User: How can a small helical binder grip a surface that mixes exposed greasy side chains, bare backbone and charged loops? The target is a primosomal protein N C-terminal domain-containing protein from unclassified Nitrosomonadales.

Target: MQAHDFEGWAASQLAERQMAGFPPFVYQAMLRAEGKQENEVYRFLNDARTAGIALQHQVEILGVVPAALPRRANHVRAQLLIQSEKRKDLQQFLRAWQPKLDALPAKKLRCSLDVDPLEF

Starting binder: SREHARQIRRRIIEFQTLVWIASLEIPEVGELTEEDLEELLRYIENTIRDIERFIRENPDLTDRERRFLNYLLRLLRRFRRITRRALARVRAAN

Here is the predicted structure of the unmutated complex.
């Protein structure tokens, strides 16, 4: 069930139309997670990070950081940031990473994968 | 100066990240409490202030860097307007 929540691409596409039409300084993707138990949110994101590091792609996998509203309605909210100077490298990474994410236990979590609005 | 240029680029990427993080909250502002809206507004206003200060403190920014930072400010100012309107609506309902 939670694997299907990675279809959160609509928000990134809407944000794209508001950019000034030039490329970002880096291409980014964000795995977001939210849940009532802080340890479960951070465990999921850290497990996702470990799976990404094992893929040995040409991307930079950063640490887990809190959201702009890190606590909302008794949920802890955080995300893992992935970035690359090359859109192609980010896209290749995301393709390889997605099945690993789908396999992770995410019970009681709301998760989504968001991609930089300038991914085109 | 190569190290300086690299530090400028790193800071700009940090601002890009902060703006993107803020943008993810904007579609849901109508569902936020007064306290959440105040926190989001503070995040946005702090980021605007920090970018404005960064531009003032770094007169050696390239044209591309300056244009990108000004674009981020334009987005943040739009987010600020949206958040302020939502906050005003919630306050009026109380």
């Amino acid at each position: 069930m939670q694997a299907h929540d990675f279809e959160g691409w609509a928000a990134s596409q809407l944000a794209e139309r508001q950019m000034a039409g030039f490329p970002p300084f880096v291409y980014q993707a964000m795995l977001r997670a939210e849940g009532k138990q802080e340890n479960e949110v951070y465990r999921f994101l850290n497990d996702a990070r470990t799976a990404g590091i094992a893929l040995q792609h040409q991307v930079e996998i950063l640490g887990v950081v809190p959201a702009a509203l890190p606590r909302r309605a008794n949920h802890v909210r955080a995300q893992l940031l992935i970035q690359s100077e090359k859109r192609k490298d980010l896209q290749q990474f995301l393709r390889a990473w997605q099945p690993k994410l789908d396999a992770l236990p995410a019970k009681k979590l709301r998760c989504s994968l968001d991609v930089d609005p300038l991914e085109f | 100066s190569r190290e300086h240029a690299r530090q400028i680029r790193r800071r700009i990427i940090e601002f890009q990240t902060l703006v993107w993080i803020a943008s993810l909250e904007i579609p849901e502002v109508g569902e936020l409490t007064e306290e959440d809206l105040e926190e989001l507004l503070r995040y946005i206003e702090n980021t605007i202030r920090d970018i404005e200060r960064f531009i003032r403190e770094n007169p050696d920014l390239t044209d591309r860097e300056r244009r990108f930072l000004n674009y981020l400010l334009r987005l943040l100012r739009r987010f600020r307007r949206i958040t302020r309107r939502a906050l005003a609506r919630v306050r009026a309902a109380n």

Model: It must cover the greasy groups while giving polar ones partners to replace the water they lose. All structures and outcomes here are model predictions, untested by experiment. Each step is compared with the best design so far. Mutated residues belong to the binder, and the residues they touch belong to the target.

User: The first step is Ile21Phe/Leu75Phe. In helix 1, Ile21 rests on Met30, Ala67 and Ala68; in helix 3, Leu75 has no steady partner. What happens?

Model: Little change is expected, so the start stands. Phe21 keeps Met30 and trades the alanines for Val65 and Gln79, apparently an even exchange. Phe75 only grazes Trp9.

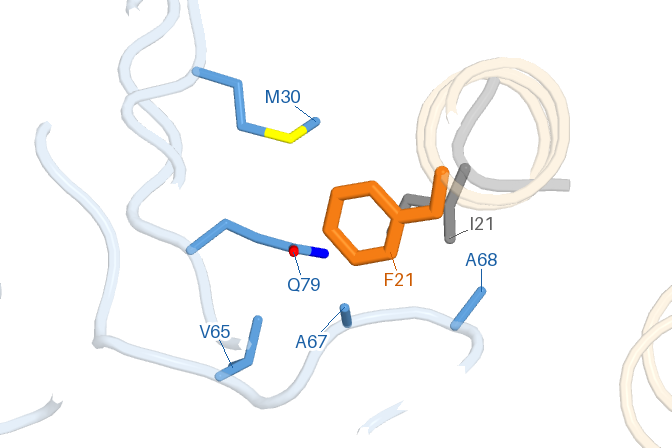
Ile21Phe near Met30, Val65 and Gln79, with the old side chain gray, the new orange and target residues blue. Only one of the repeated predictions is pictured each time, with dashes for its possible hydrogen bonds; only those that persist from model to model count as bonds in the text.

User: What about Phe68Val/Phe79Gln? Phe68 lies against Phe22, Pro24 and Phe25, while Phe79 has no lasting contact.

Model: This is expected to hurt badly. The binder shifts, Val68 meets Met19 instead, and binder Arg9 loses its salt bridge to Glu85. Lost aromatic packing may contribute, but neither mutation is isolated.

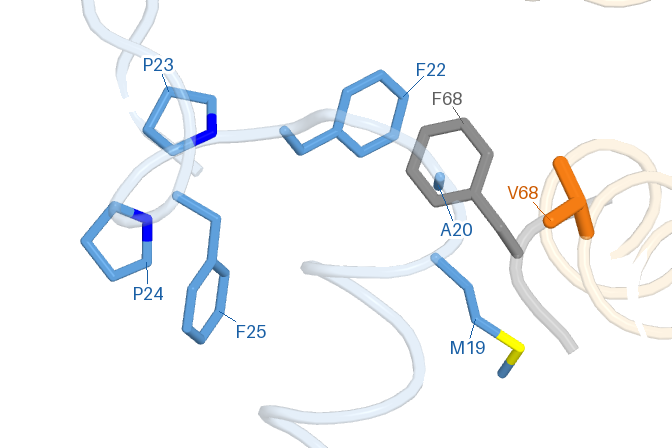
Phe68Val near Met19, Phe22 and Phe25.

User: And Trp20Phe? That tryptophan covers Gln28, Ala29, Met30, Asp114, Val115 and Pro117.

Model: It is expected to hurt greatly, leaving no reliable binding position. Perhaps this design depends on the larger ring to settle in place.

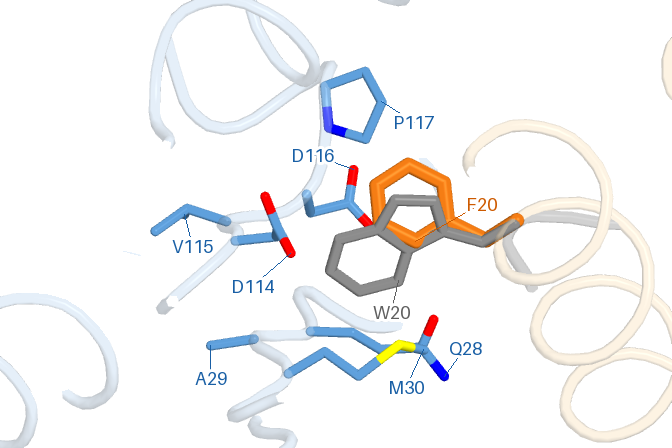
Trp20Phe laid onto the earlier pose, near Gln28, Met30 and Val115.

User: Next is Glu31Arg/Arg78Pro. Loop residue Glu31 pairs with Arg72, and Arg78 has no steady partner.

Model: No real difference is expected, and the pair is dropped. Arg31 only brushes Arg72, and Pro78 stays off the target. That salt bridge seems dispensable, perhaps because binder Glu28 also pairs with Arg72.

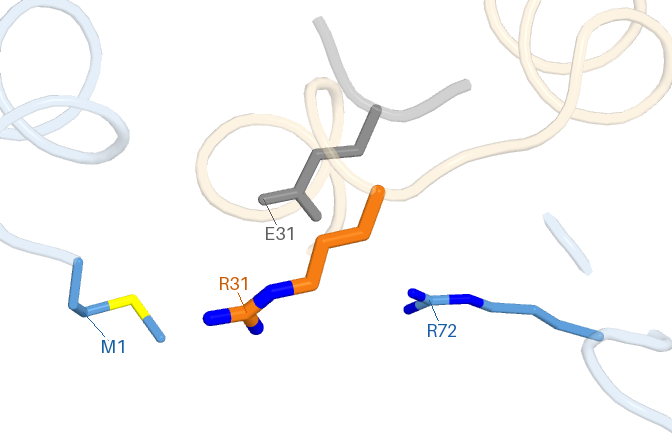
Glu31Arg near Arg72.

User: How does Arg9Lys/Glu25Leu fare? Arg9 packs on Phe25, hydrogen-bonds to its backbone and pairs with Glu85. Binder Glu25 touches Leu69 and pairs with Arg77.

Model: Expect it to hurt severely. Lys9 keeps only Glu85, and Leu25 only Leu69. Either lost polar link could be responsible.

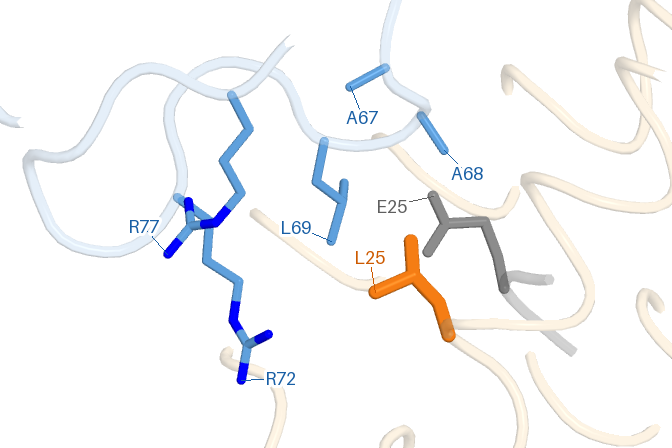
Glu25Leu near Leu69 and Arg77.

User: And Ile13Val/Glu65Asp, shortening side chains that touch Val26 and Phe25, respectively?

Model: The pair is expected to hurt a great deal, with no dependable placement emerging. Thinner packing on that loop is a possible cause, though this step cannot separate the mutations.

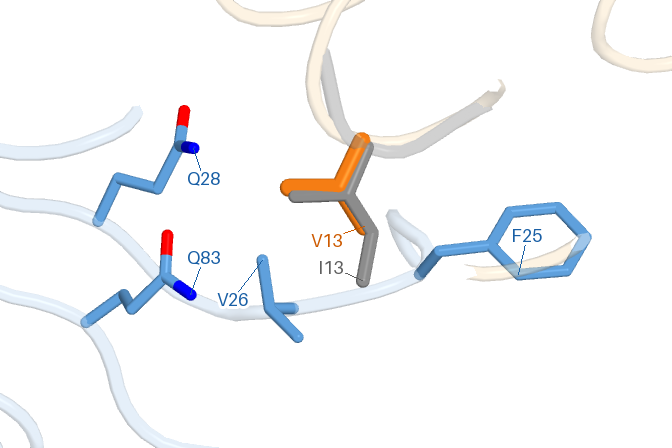
Ile13Val laid onto the earlier pose, near Phe25 and Val26.

User: What of Ile12Ala/Leu40Ala? Ile12 sits on Phe25, and Leu40 in helix 2 skims Ala68 and Leu69.

Model: This is expected to hurt. Ala12 still reaches Phe25 and Ala40 grazes Leu69, but methyl groups probably bury less surface and may support the helical bundle less well.

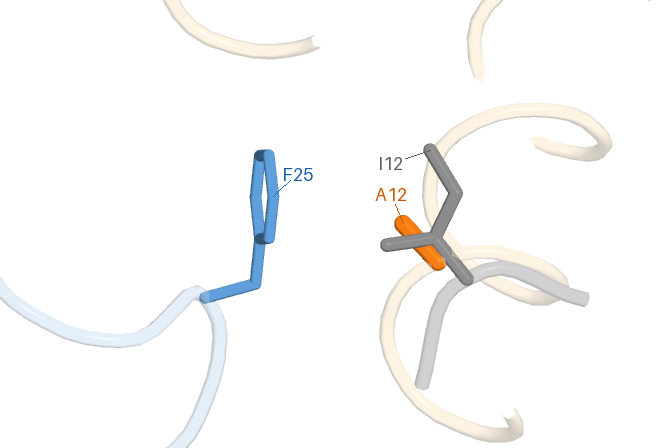
Ile12Ala beside Phe25.

User: Now Arg64Tyr/Tyr71His, in helix 3. Arg64 leans on Phe25, and Tyr71 on Met19 and Ala20.

Model: These are expected to help, giving a new best design so far. Tyr64 packs against Phe22 and Phe25 and hydrogen-bonds to the Pro23 backbone, while His71 meets Phe22. Rings plausibly suit this aromatic loop, although the credit cannot be divided.

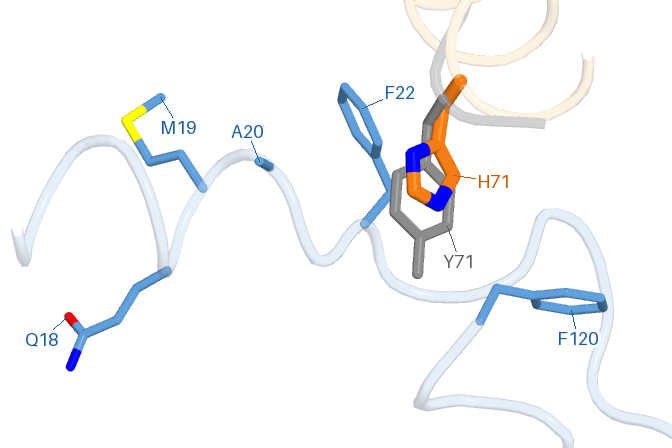
Tyr71His near Met19, Ala20 and Phe22.

User: From there, what does Glu25Thr/Tyr64Val do? Tyr64 has those contacts, and Glu25 now touches Ala68, Leu69 and its backbone, and Arg77.

Model: It is expected to hurt sharply. Thr25 retains only Leu69 packing, and Val64 loses steady contact. Both may be too short, and threonine lacks the charge.

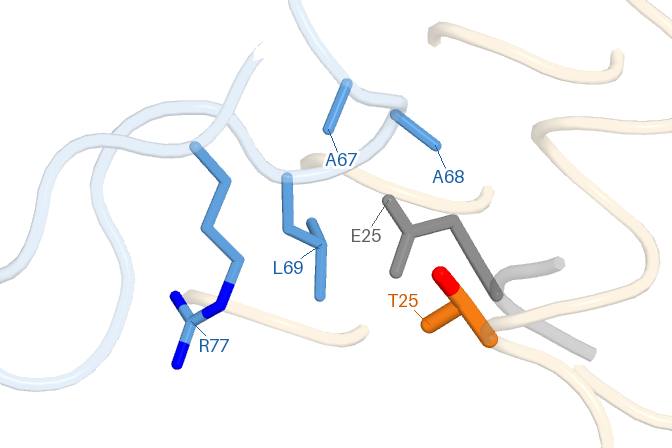
Glu25Thr near Ala68, Leu69 and Arg77.

User: And Glu25His alone, at that same site?

Model: This too is expected to hurt heavily. His25 still packs on Ala68 and Leu69 but loses the backbone hydrogen bond and the Arg77 salt bridge. The carboxylate therefore seems to matter more than the packing.

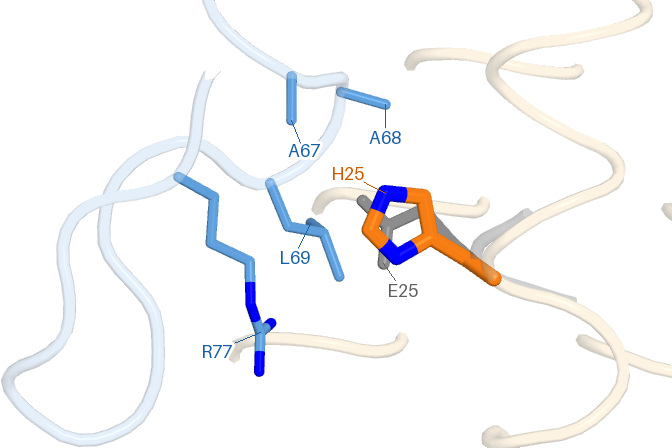
Glu25His near Ala68, Leu69 and Arg77.

User: What about Leu24Ala/Glu65Asp? Leu24 contacts Met30 and Arg32, and Glu65 contacts Phe25.

Model: The combination is expected to help and becomes the best design so far. Ala24 just grazes Arg32, Asp65 just grazes Phe25, and binder Tyr64 loses its hydrogen bond, so the contacts do not explain the gain. Asp65 is evidently tolerated here.

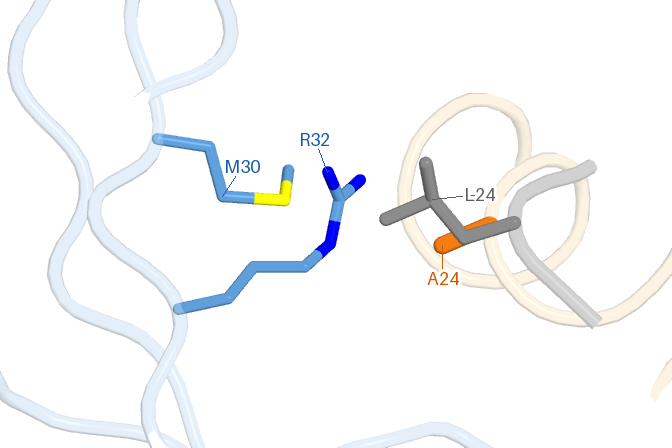
Leu24Ala near Met30 and Arg32.

User: Then comes Glu28Gln/Leu40Ile. Loop residue Glu28 pairs with Arg72 and Arg110, while Leu40 skims Ala68 and Leu69.

Model: That is expected to hurt. Ile40 packs on Leu69, but neutral Gln28 forms no salt bridge and hardly reaches Arg72. The missing charge is a likely, though unisolated, cause.

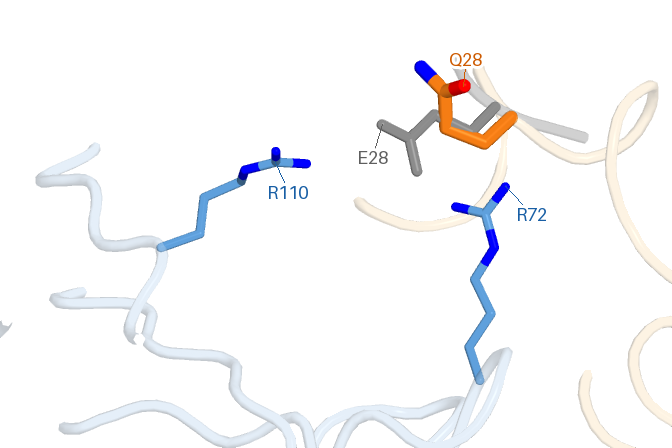
Glu28Gln near Arg72 and Arg110.

User: And Glu25Ser/Leu40Pro, replacing the Arg77 partner and that same leucine?

Model: Expect these to hurt substantially. Both new residues touch Leu69, and binder Glu28 takes up Arg77, apparently without compensating. Serine lacks glutamate's reach and charge, and proline may also distort helix 2.

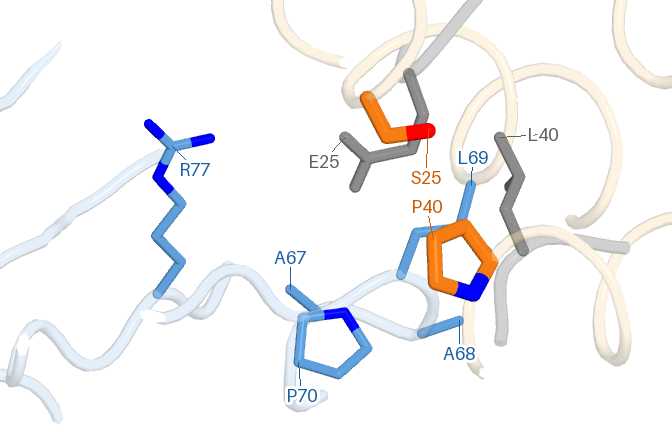
Glu25Ser/Leu40Pro near Leu69, Pro70 and Arg77.

User: What does Gln16Glu do? Gln16 hydrogen-bonds to Gln28 and the backbone of Phe25 and Val26.

Model: It is expected to hurt. Glu16 keeps backbone bonds but not the one to Gln28, which binder Thr17 also loses. A charge that cannot donate hydrogen bonds probably suits this spot less than an amide.

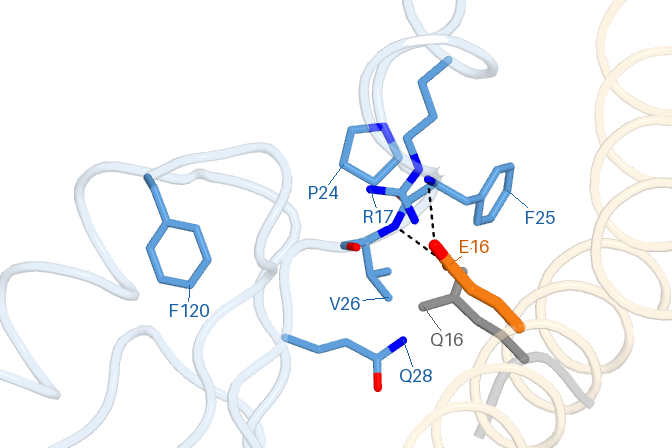
Gln16Glu near Phe25, Val26 and Gln28.

User: How does Trp20Phe fare on this design? Trp20 covers Gln28 to Met30 and Asp114 to Pro117.

Model: Here it is expected to help, and it is carried forward. Phe20 keeps most of that patch, swapping Pro117 for Leu81, and binder Phe68 gains Phe120. The intervening mutations may steady the binder enough for a smaller ring to fit, which would explain the reversal.

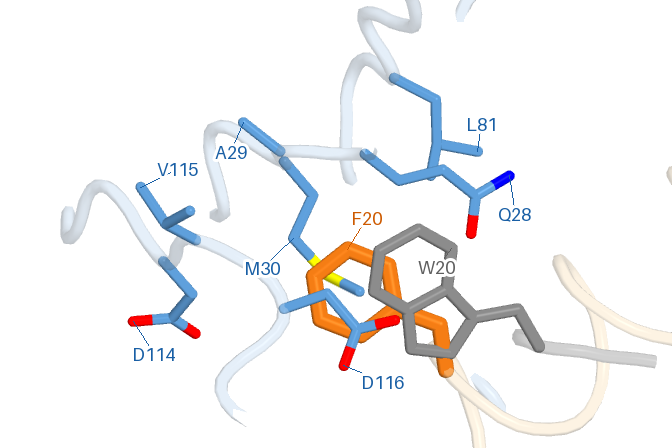
Trp20Phe near Met30, Leu81 and Val115.

User: What about Glu25Ile, where glutamate still links Arg77 and the Leu69 backbone?

Model: It is expected to hurt considerably. Ile25 merely packs on Leu69, and a hydrocarbon cannot supply either polar link.

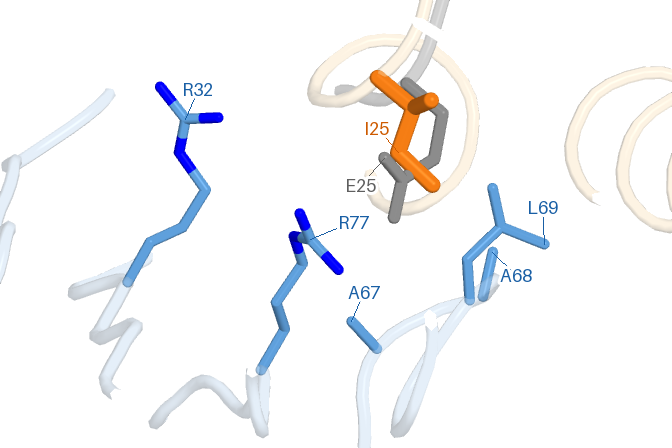
Glu25Ile near Leu69 and Arg77.

User: And Val19Ala/Asp50Asn, in helices 1 and 2? Neither residue steadily touches the target.

Model: The expected effect is negligible, so they are not kept. Both replacements also stay off the target, which probably explains it.

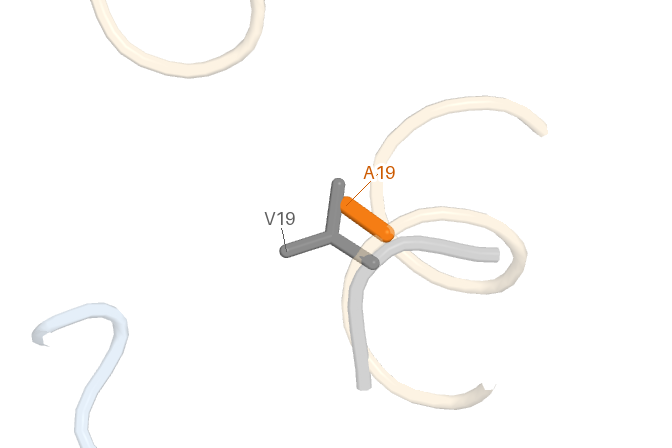
Val19Ala, with no target residue close enough to draw.

User: What happens with Phe20Val/Phe68Pro? Phe20 covers the patch around Met30, and Phe68 touches Phe22, Pro24, Phe25 and Phe120.

Model: It is expected to make little difference and is not adopted. Val20 packs on Met30, Leu81, Pro117 and Leu118, while Pro68 keeps only Phe25. The contacts do not explain why losing both rings costs so little.

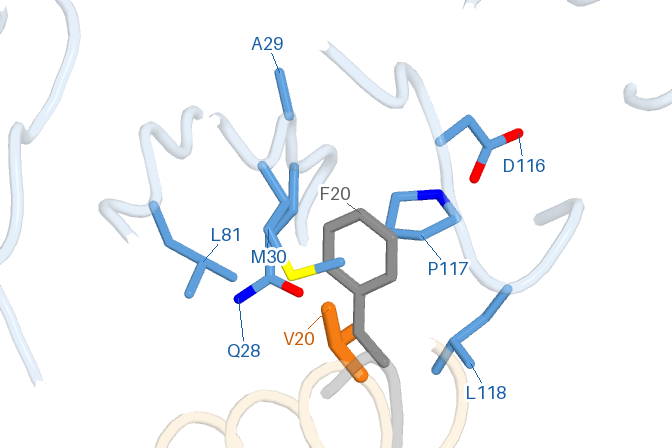
Phe20Val near Met30, Leu81 and Leu118.

User: Which design is best overall?

Model: The one carrying Trp20Phe/Leu24Ala/Arg64Tyr/Glu65Asp/Tyr71His. It is predicted to be far better than the start, with a confidently modelled interface.

Final binder: SREHARQIRRRIIEFQTLVFIASAEIPEVGELTEEDLEELLRYIENTIRDIERFIRENPDLTDYDRRFLNHLLRLLRRFRRITRRALARVRAAN

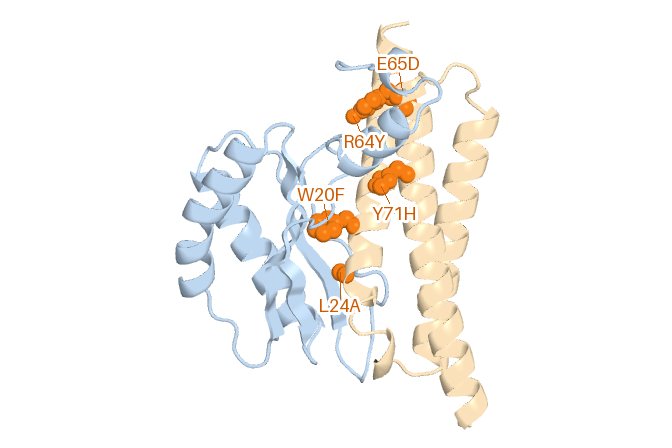
The final complex, target pale blue and binder pale orange, with side chains that differ from the start as orange spheres.

User: So what does this target want from a binder?

Model: Most clearly, the predictions favor glutamate at binder position 25, facing target Arg77 and the Leu69 backbone. They also favor neutral Gln16 against the backbone of target Phe25 and Val26 and, less certainly, an acid at binder position 28 for target Arg72.

Around target Phe22 to Val26, they favor cover from binder Arg9, Ile12, Ile13, Tyr64 and Phe68, though the evidence comes from paired mutations. Binder position 20 suits a hydrophobic side chain over target Met30 and Leu81, with the best size depending on the rest of the design.

The predictions argue against replacing binder Glu25, charging position 16, or trimming the residues that cover target Phe25 and Val26 without checking the result in context.